The target is a protein containing the N-terminal domain of a PadR transcription regulator.

Target sequence: MPRQRDRVGWAEPALLILASLADGPKHGYAITKDVEEQTSIRLGPGTLYAAIARLEERGLVAPLDEDERRRPYRLTAQGQTVLDDKLRAMARFARTGLTRLGVANA

Starting minibinder, 78 residues: MTRAERKARAERILTSLARRGGVLEKLIDAAERAGDTERAARLQRQAYDVDRQWFEVGAWAERQGFDAPLMLDREKSQ

The predicted pose of the binder on its target:
Amino acid sequence: MPRQRDRVGWAEPALLILASLADGPKHGYAITKDVEEQTSIRLGPGTLYAAIARLEERGLVAPLDEDERRRPYRLTAQGQTVLDDKLRAMARFARTGLTRLGVANA
Amino acid sequence: MTRAERKARAERILTSLARRGGVLEKLIDAAERAGDTERAARLQRQAYDVDRQWFEVGAWAERQGFDAPLMLDREKSQ
């Protein structure tokens, strides 16, 4: 696996970007700053914009309208749904893991 | 240099670094597909340096309040 796969955890660029946009539109650098603050992972511009392009192709993010010189990105309705489904699946998996470790009942 | 000129310069630098990062990403992908791990590692070090510079200029621009220079449009073409 490439070196960026040495990170500890489940953070892939697409998921990180979707989660960052969940609380509002952001420009590319603002997404990177938010992701670093939340996860300590730095998404470089090549990785960031390649992942954004793929998310846009899938209809999960879109540029904010009308301002051709400013391109903040936002979640689409479909993007919100995909993010919600992924986060709920991860939460169920985490609950199962914690239960198996004997961390009862919260 | 005026504030407008500093903003324009930062935007050009950030755009240039982002384009270089995109090129390096494609080259790294190709090297990995070819199994050329030494070339991939060399390209990844170059990409890391590009990333570092992009973050440094971006942080400087943020401290200046240059909201627009942090907006990178979708890559033209393709």

The site on the target includes a helical surface bearing Tyr29, Pro45, Gly46 and Tyr49, along with Glu56 and arginines such as Arg3, Arg5, Arg42 and Arg70. Every structure and outcome here reflects a computer prediction of the interface, with nothing measured at the bench. Each step makes substitutions in the incumbent, the best binder so far.

## Step 1

The starting binder has no reliable pose, so its contacts are unknown. With Phe55→Leu in helix 2 and Met71→Gly in the loop, does it become less sticky toward the target? Yes, it is predicted to be less sticky. The variant cannot be placed reliably either, so no contact explains the loss.

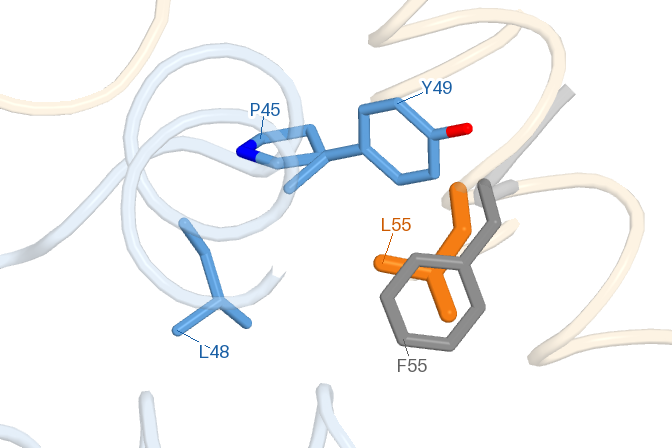
Phe55→Leu near target Pro45, Leu48 and Tyr49, with the old binder overlaid on the new pose (old side chain gray, new orange, target residues blue). Throughout, dashed lines are the polar contacts of just the one model drawn; some don't hold up in repeat predictions, and the text doesn't count them.

## Step 2

Is the variant with Gly58→Leu in helix 2 and Met71→Asp in the loop a stronger or weaker binder than the incumbent? Neither: it is predicted to be about on par. Its placement is also uncertain, and we keep the start.

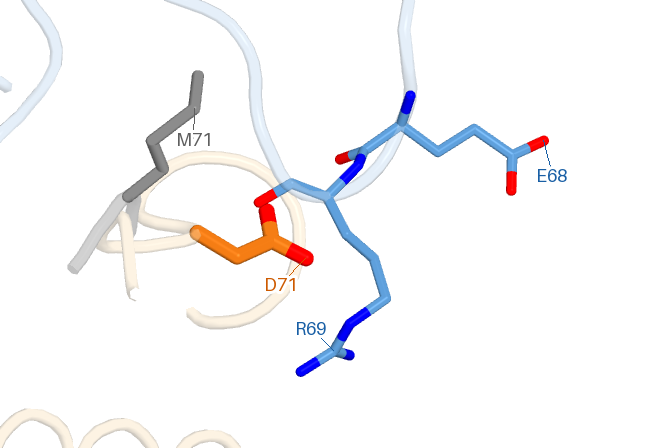
Met71→Asp near target Glu68 and Arg69, with the old binder overlaid on the new pose.

## Step 3

Would the loop substitutions Glu75→Pro and Lys76→Tyr compromise the binder's hold? Unlikely; the predicted hold tightens, and both are carried forward. A definite pose emerges, with Pro75 against target Tyr49 and Tyr76 lacking a steady partner. Proline's ring suits an aromatic face, which may explain the gain, though the two substitutions are not tested apart.

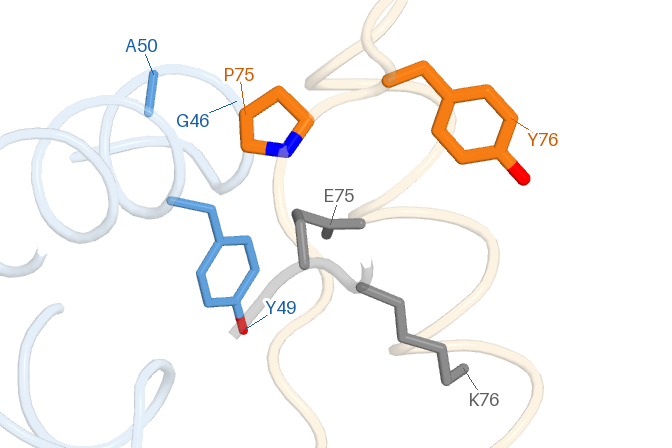
Glu75→Pro and Lys76→Tyr near target Gly46, Tyr49 and Ala50, with the old binder overlaid on the new pose.

## Step 4

Ala18 in helix 1 rests on target Tyr49, and loop residue Leu70 grazes target His27. Is Ala18→Glu with Leu70→Phe a gain or a loss for binding? Seemingly a loss, as modelled. The pose becomes uncertain, perhaps because a charged glutamate fits poorly where a methyl group meets a ring.

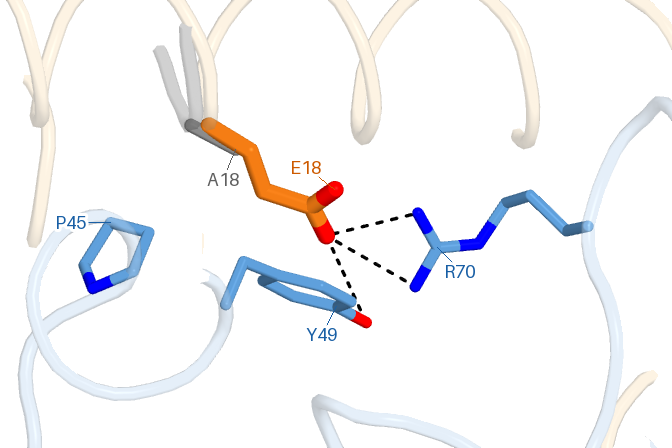
Ala18→Glu beside target Pro45, Tyr49 and Arg70.

## Step 5

Glu25 in helix 1 forms a salt bridge with target Arg3, lies against target Arg5 and hydrogen-bonds to the backbone of target Thr47. Loop residue Asp73 has no steady partner. Does Glu25→Pro with Asp73→Leu improve recognition? No, predicted recognition worsens sharply, and no clear pose remains. Proline removes the acid and may also distort the helix.

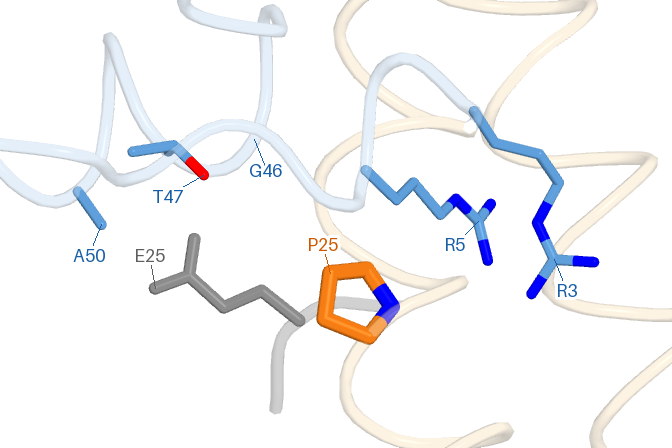
Glu25→Pro beside target Arg3, Arg5 and Thr47.

## Step 6

Asp29 in helix 1 makes no lasting contact, while Gly58 in helix 2 brushes target Tyr29. With Asp29→Tyr and Gly58→Met, does the binder become less sticky? Yes, by prediction it does. Its placement turns doubtful; crowding of that target tyrosine and loss of an acid near the target's arginines are both possible causes.

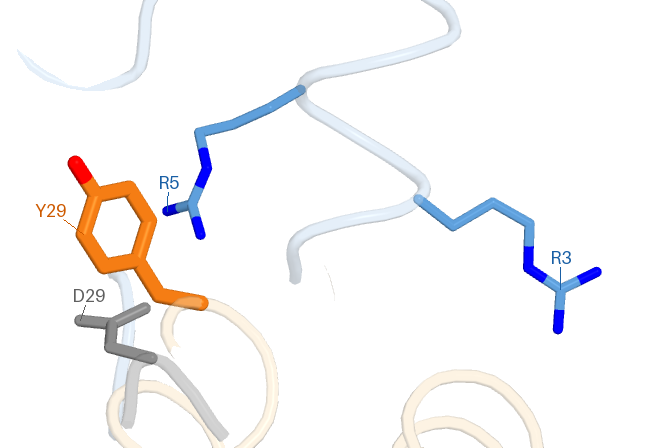
Asp29→Tyr beside target Arg3 and Arg5.

## Step 7

Phe55 in helix 2 lies against target Thr32 and Arg42, and loop residue Leu72 skims target Tyr49 and Arg71. Does Phe55→Trp with Leu72→Tyr make a stronger or weaker binder? Weaker, as computed. The variant has no dependable pose, possibly because the larger rings lack room.

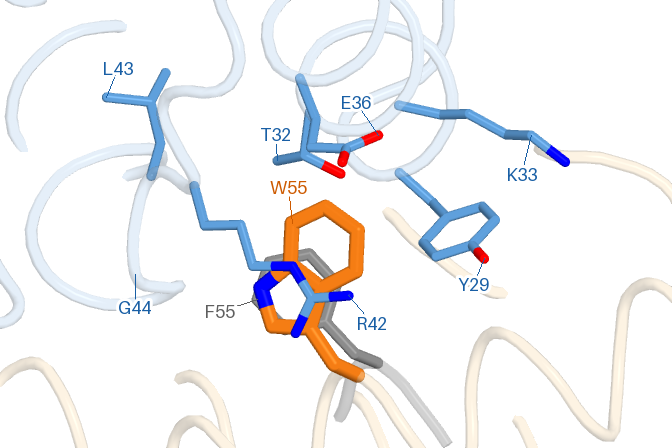
Phe55→Trp beside target Tyr29, Thr32 and Arg42.

## Step 8

Take the same two residues, with the same contacts. Would Phe55→Glu with Leu72→Arg compromise the hold? Yes, the prediction suggests so, and the pose is again unresolved. Both swap a nonpolar side chain for a charge, which may cost packing at 55 or bring repulsion between Arg72 and the target's arginines.

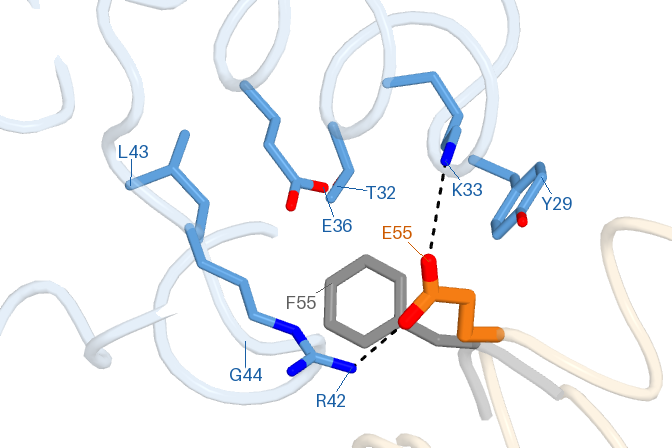
Phe55→Glu beside target Thr32, Glu36 and Arg42.

## Step 9

In helix 1, Glu11 pairs with target Arg69, and Gly21 just reaches target Gly46. Is Glu11→Gln with Gly21→Tyr a gain or a loss? Seemingly a large predicted loss, with no settled pose. Glutamine cannot keep the salt bridge, and tyrosine may obstruct a close approach between helices.

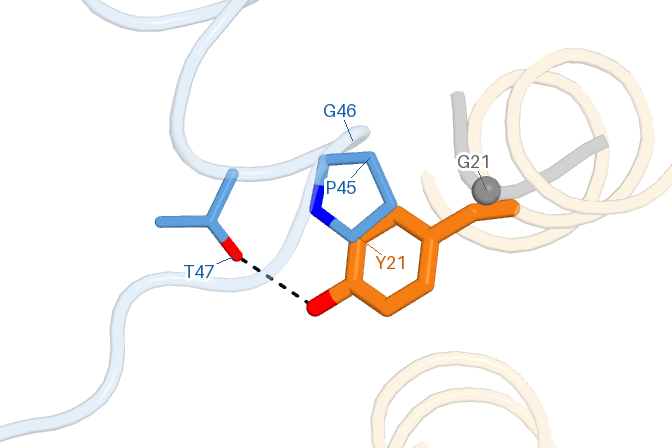
Gly21→Tyr beside target Pro45, Gly46 and Thr47.

## Step 10

Gly21 sits lightly against target Gly46, as loop residue Arg74 does against target Glu56. Does Gly21→Gln with Arg74→Phe improve recognition? No, modelled recognition is far worse, and the binder cannot be placed with confidence. Position 21 may have little room, although losing a positive charge near the target's glutamate could also matter.

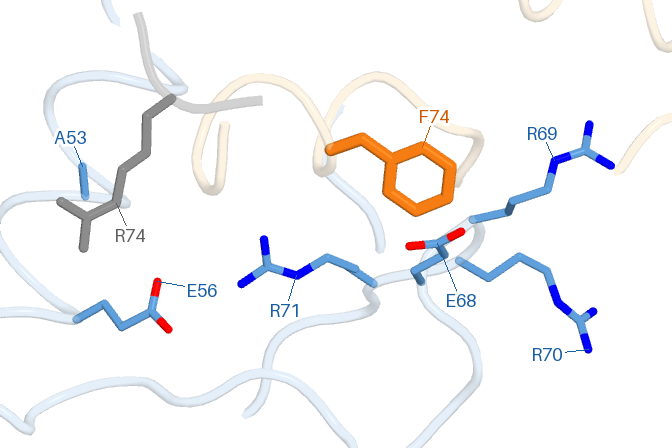
Arg74→Phe near target Ala53, Glu56 and Arg71, with the variant overlaid on the incumbent's pose.

## Step 11

Gly22 in helix 1 grazes target Gly46, and Phe55 rests on target Thr32 and Arg42. With Gly22→Val and Phe55→His, does the binder become less sticky? No, it is predicted to be far stickier, and becomes the incumbent.

The pose shifts. Val22 lightly meets target Pro45, Gly46 and Tyr49, while His55 lies along target Arg42 and hydrogen-bonds to the backbone of target Leu43. The binder's Tyr76 now settles on target Tyr49 and Ala53 and hydrogen-bonds to target Glu56. The gain may come from this reseating, which we cannot assign to either substitution alone.

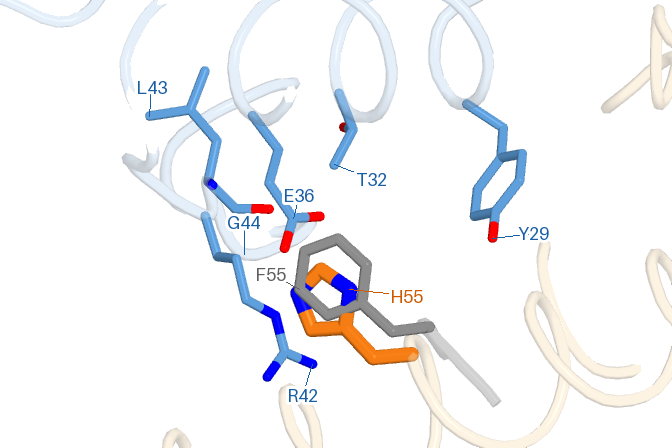
Phe55→His beside target Thr32, Arg42 and Leu43.

## Step 12

Glu11 now pairs with target Arg70, and Val22 skims the patch around target Gly46. Does Glu11→Asn with Val22→Ile make a stronger or weaker binder? Weaker, by prediction. Ile22 and Leu72 both press on target Tyr49, but Asn11 finds no steady partner and Tyr76 loses a hydrogen bond to target Tyr73. The added packing apparently fails to repay the polar losses.

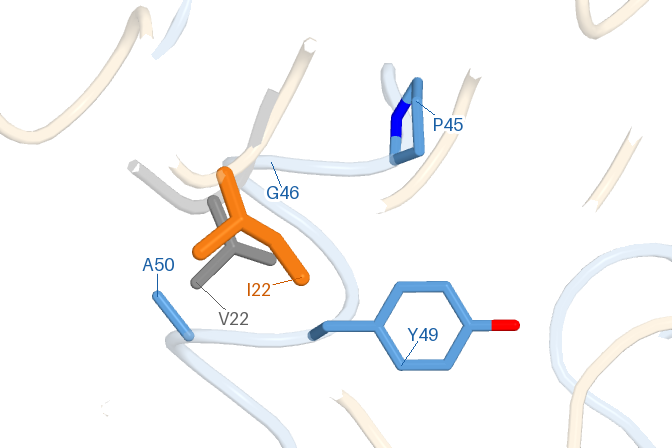
Val22→Ile beside target Pro45, Gly46 and Tyr49.

## Step 13

Gln44 in helix 2 brushes target Arg5, and Leu72 grazes target Tyr49, Arg69 and Arg70. Would Gln44→Tyr with Leu72→Tyr compromise the hold? Yes, the computed hold loosens.

Tyr44 remains marginal, while Tyr72 leans on target Arg69. Asp51 gains a salt bridge to target Arg5 and Trp54 meets target Leu48, but Leu70 leaves target Tyr29 and Met71 leaves target His27 and Arg70. Unseating the loop probably outweighs the gains.

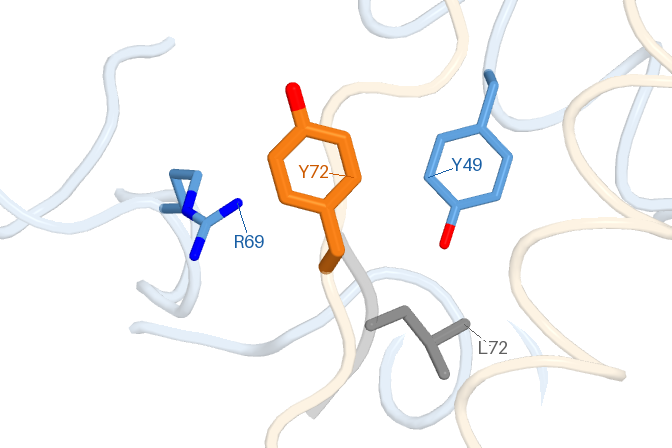
Leu72→Tyr beside target Tyr49 and Arg69.

## Step 14

Gly58 just reaches target Tyr29. Tyr76 nestles against target Tyr49, Ile52 and Ala53 and hydrogen-bonds to target Glu56 and Tyr73. Is Gly58→Trp with Tyr76→Ser a gain or a loss? Seemingly a heavy loss in predicted binding. Trp58 meets target Tyr29 as Leu70 loses it, and Ser76 holds nothing steadily. Serine keeps a hydroxyl but probably lacks the reach and surface that the ring supplies.

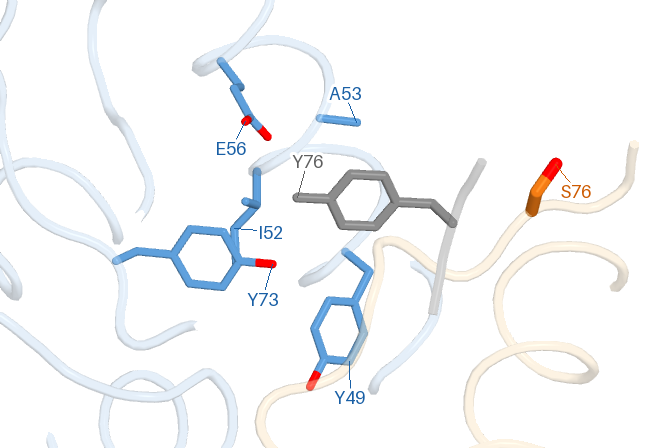
Tyr76→Ser beside target Tyr49, Ile52, Ala53, Glu56 and Tyr73.

## Step 15

In helix 2, Trp54 contacts target Tyr29, Thr32 and Pro45, while His55 engages target Arg42 and the backbone of target Leu43. Does Trp54→Phe with His55→Phe improve recognition? Yes, predicted recognition improves, and both are carried forward.

Phe54 keeps target Tyr29 and Pro45, and Phe55 covers target Arg42 and Gly44. The histidine's hydrogen bond thus appears dispensable, and the neighbouring phenyl rings may simply fit this surface better together.

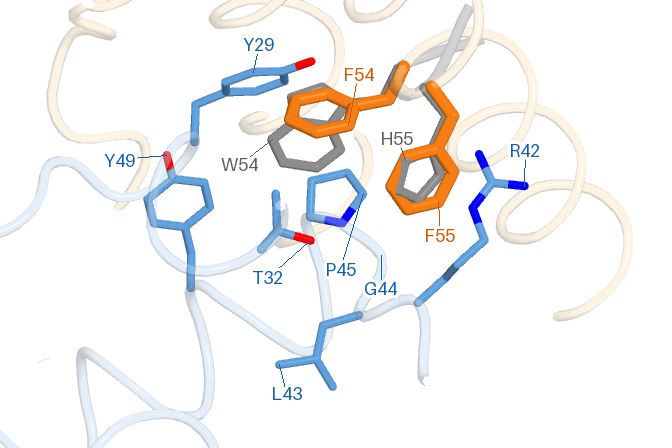
Trp54→Phe and His55→Phe beside target Tyr29, Arg42, Gly44 and Pro45.

## Step 16

Phe55 covers target Arg42 and Gly44, and the backbone of Gly58 hydrogen-bonds to target Tyr29. With Phe55→Asp and Gly58→Leu, does the binder become less sticky? Yes, far less sticky in the prediction.

Asp55 forms a salt bridge with target Arg42, Leu58 meets target Tyr29, and Glu25 engages target Thr47. Yet Phe54 loses target Tyr29, Pro69 loses target His27, and Asp29 loses its salt bridge to target Arg3. The new contacts seem poor compensation for a disturbed fit.

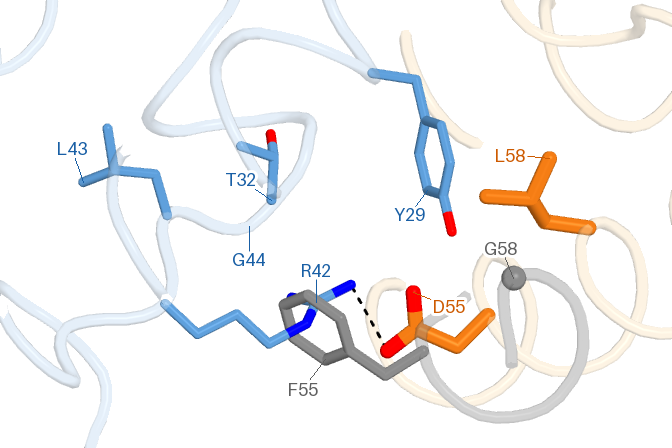
Phe55→Asp and Gly58→Leu beside target Tyr29, Arg42 and Gly44.

## Step 17

Gln44 brushes target Arg5, and Met71 lies against target His27 and Arg70. Does Gln44→Glu with Met71→Arg make a stronger or weaker binder? Neither; it is modelled as about level with the incumbent, which stays. Glu44 pairs with target Arg3, but Ile28 loses target Arg5. The binder's Arg71 keeps methionine's packing while placing like charge beside target Arg70. These effects plausibly cancel.

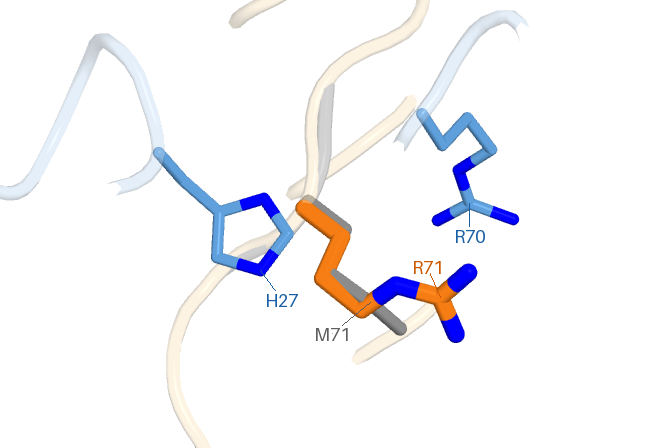
Met71→Arg beside target His27 and Arg70.

## Step 18

Phe54 rests on target Tyr29 and Pro45, while the terminal Gln78 has no steady partner. Would Phe54→Arg with Gln78→Asn compromise the hold? Yes, the predicted hold weakens greatly, leaving no reliable pose. The likelier cause is a flexible, charged side chain replacing a ring on a largely nonpolar patch.

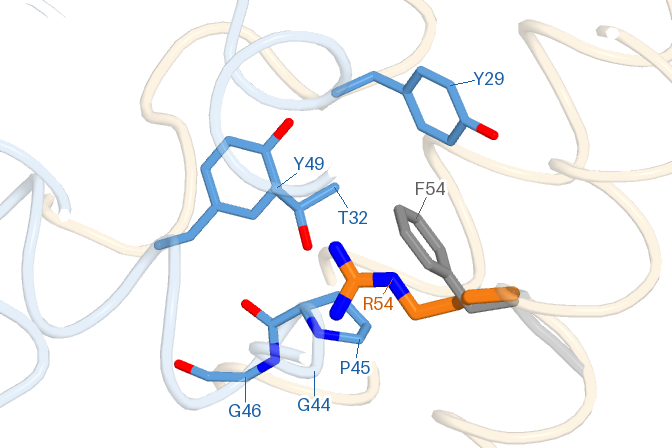
Phe54→Arg near target Tyr29, Pro45 and Tyr49, with the variant overlaid on the incumbent's pose.

## Step 19

Asp51 in helix 2 skims target Gly44 and Pro45, and Met71 contacts target His27 and Arg70. Is Asp51→Ala with Met71→Ser a gain or a loss? Seemingly a large loss, as computed, and the pose becomes uncertain. Serine may be too short to replace methionine's packing, though the lost acid could contribute.

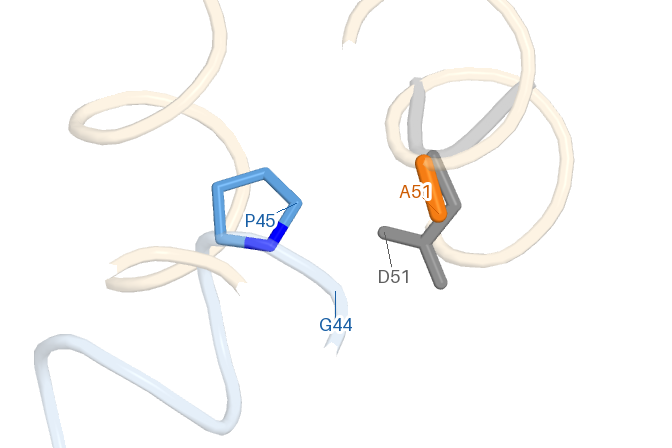
Asp51→Ala near target Gly44 and Pro45, with the variant overlaid on the incumbent's pose.

## What the target favors

The best design overall comes from step 15: MTRAERKARAERILTSLARRGVVLEKLIDAAERAGDTERAARLQRQAYDVDRQFFEVGAWAERQGFDAPLMLDRPYSQ

It differs from the start by Gly22→Val, Trp54→Phe, Glu75→Pro and Lys76→Tyr, with position 55 back at phenylalanine. It is predicted to bind far better than the start, through a confidently modelled interface.

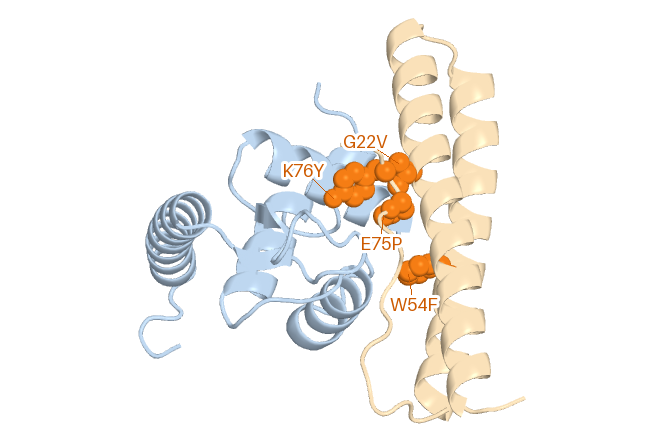
The final complex, with the target pale blue, the binder pale orange and side chains that differ from the start as orange spheres.

The predictions favor rings on the target's uncharged surfaces. The binder's Phe54 and Phe55 cover target Tyr29, Pro45 and Gly44 and lean on target Arg42. Its Pro75 and Tyr76 join Ala18 on target Tyr49, with Val22 nearby, and Tyr76 also hydrogen-bonds to target Glu56 and Tyr73. In the loop, Pro69, Leu70 and a long side chain at 71 lie against target His27, Tyr29 and Arg70.

Around this core, they favor complementary charge. The binder's Glu25, Asp29 and Glu32 face target Arg3 and Arg5, while its Glu11 and Asp73 pair with target Arg70, its Glu62 with target Lys33, and its Arg74 with target Glu56.

Because the substitutions come in pairs, warnings about single positions remain inferences. With that caution, the predictions favor keeping binder positions 18, 21 and 58 small, and avoiding charge at 54 or 55, proline at 25, tyrosine at 72, loss of the acid at 11, and short side chains at 71 or 76 once the loop is seated.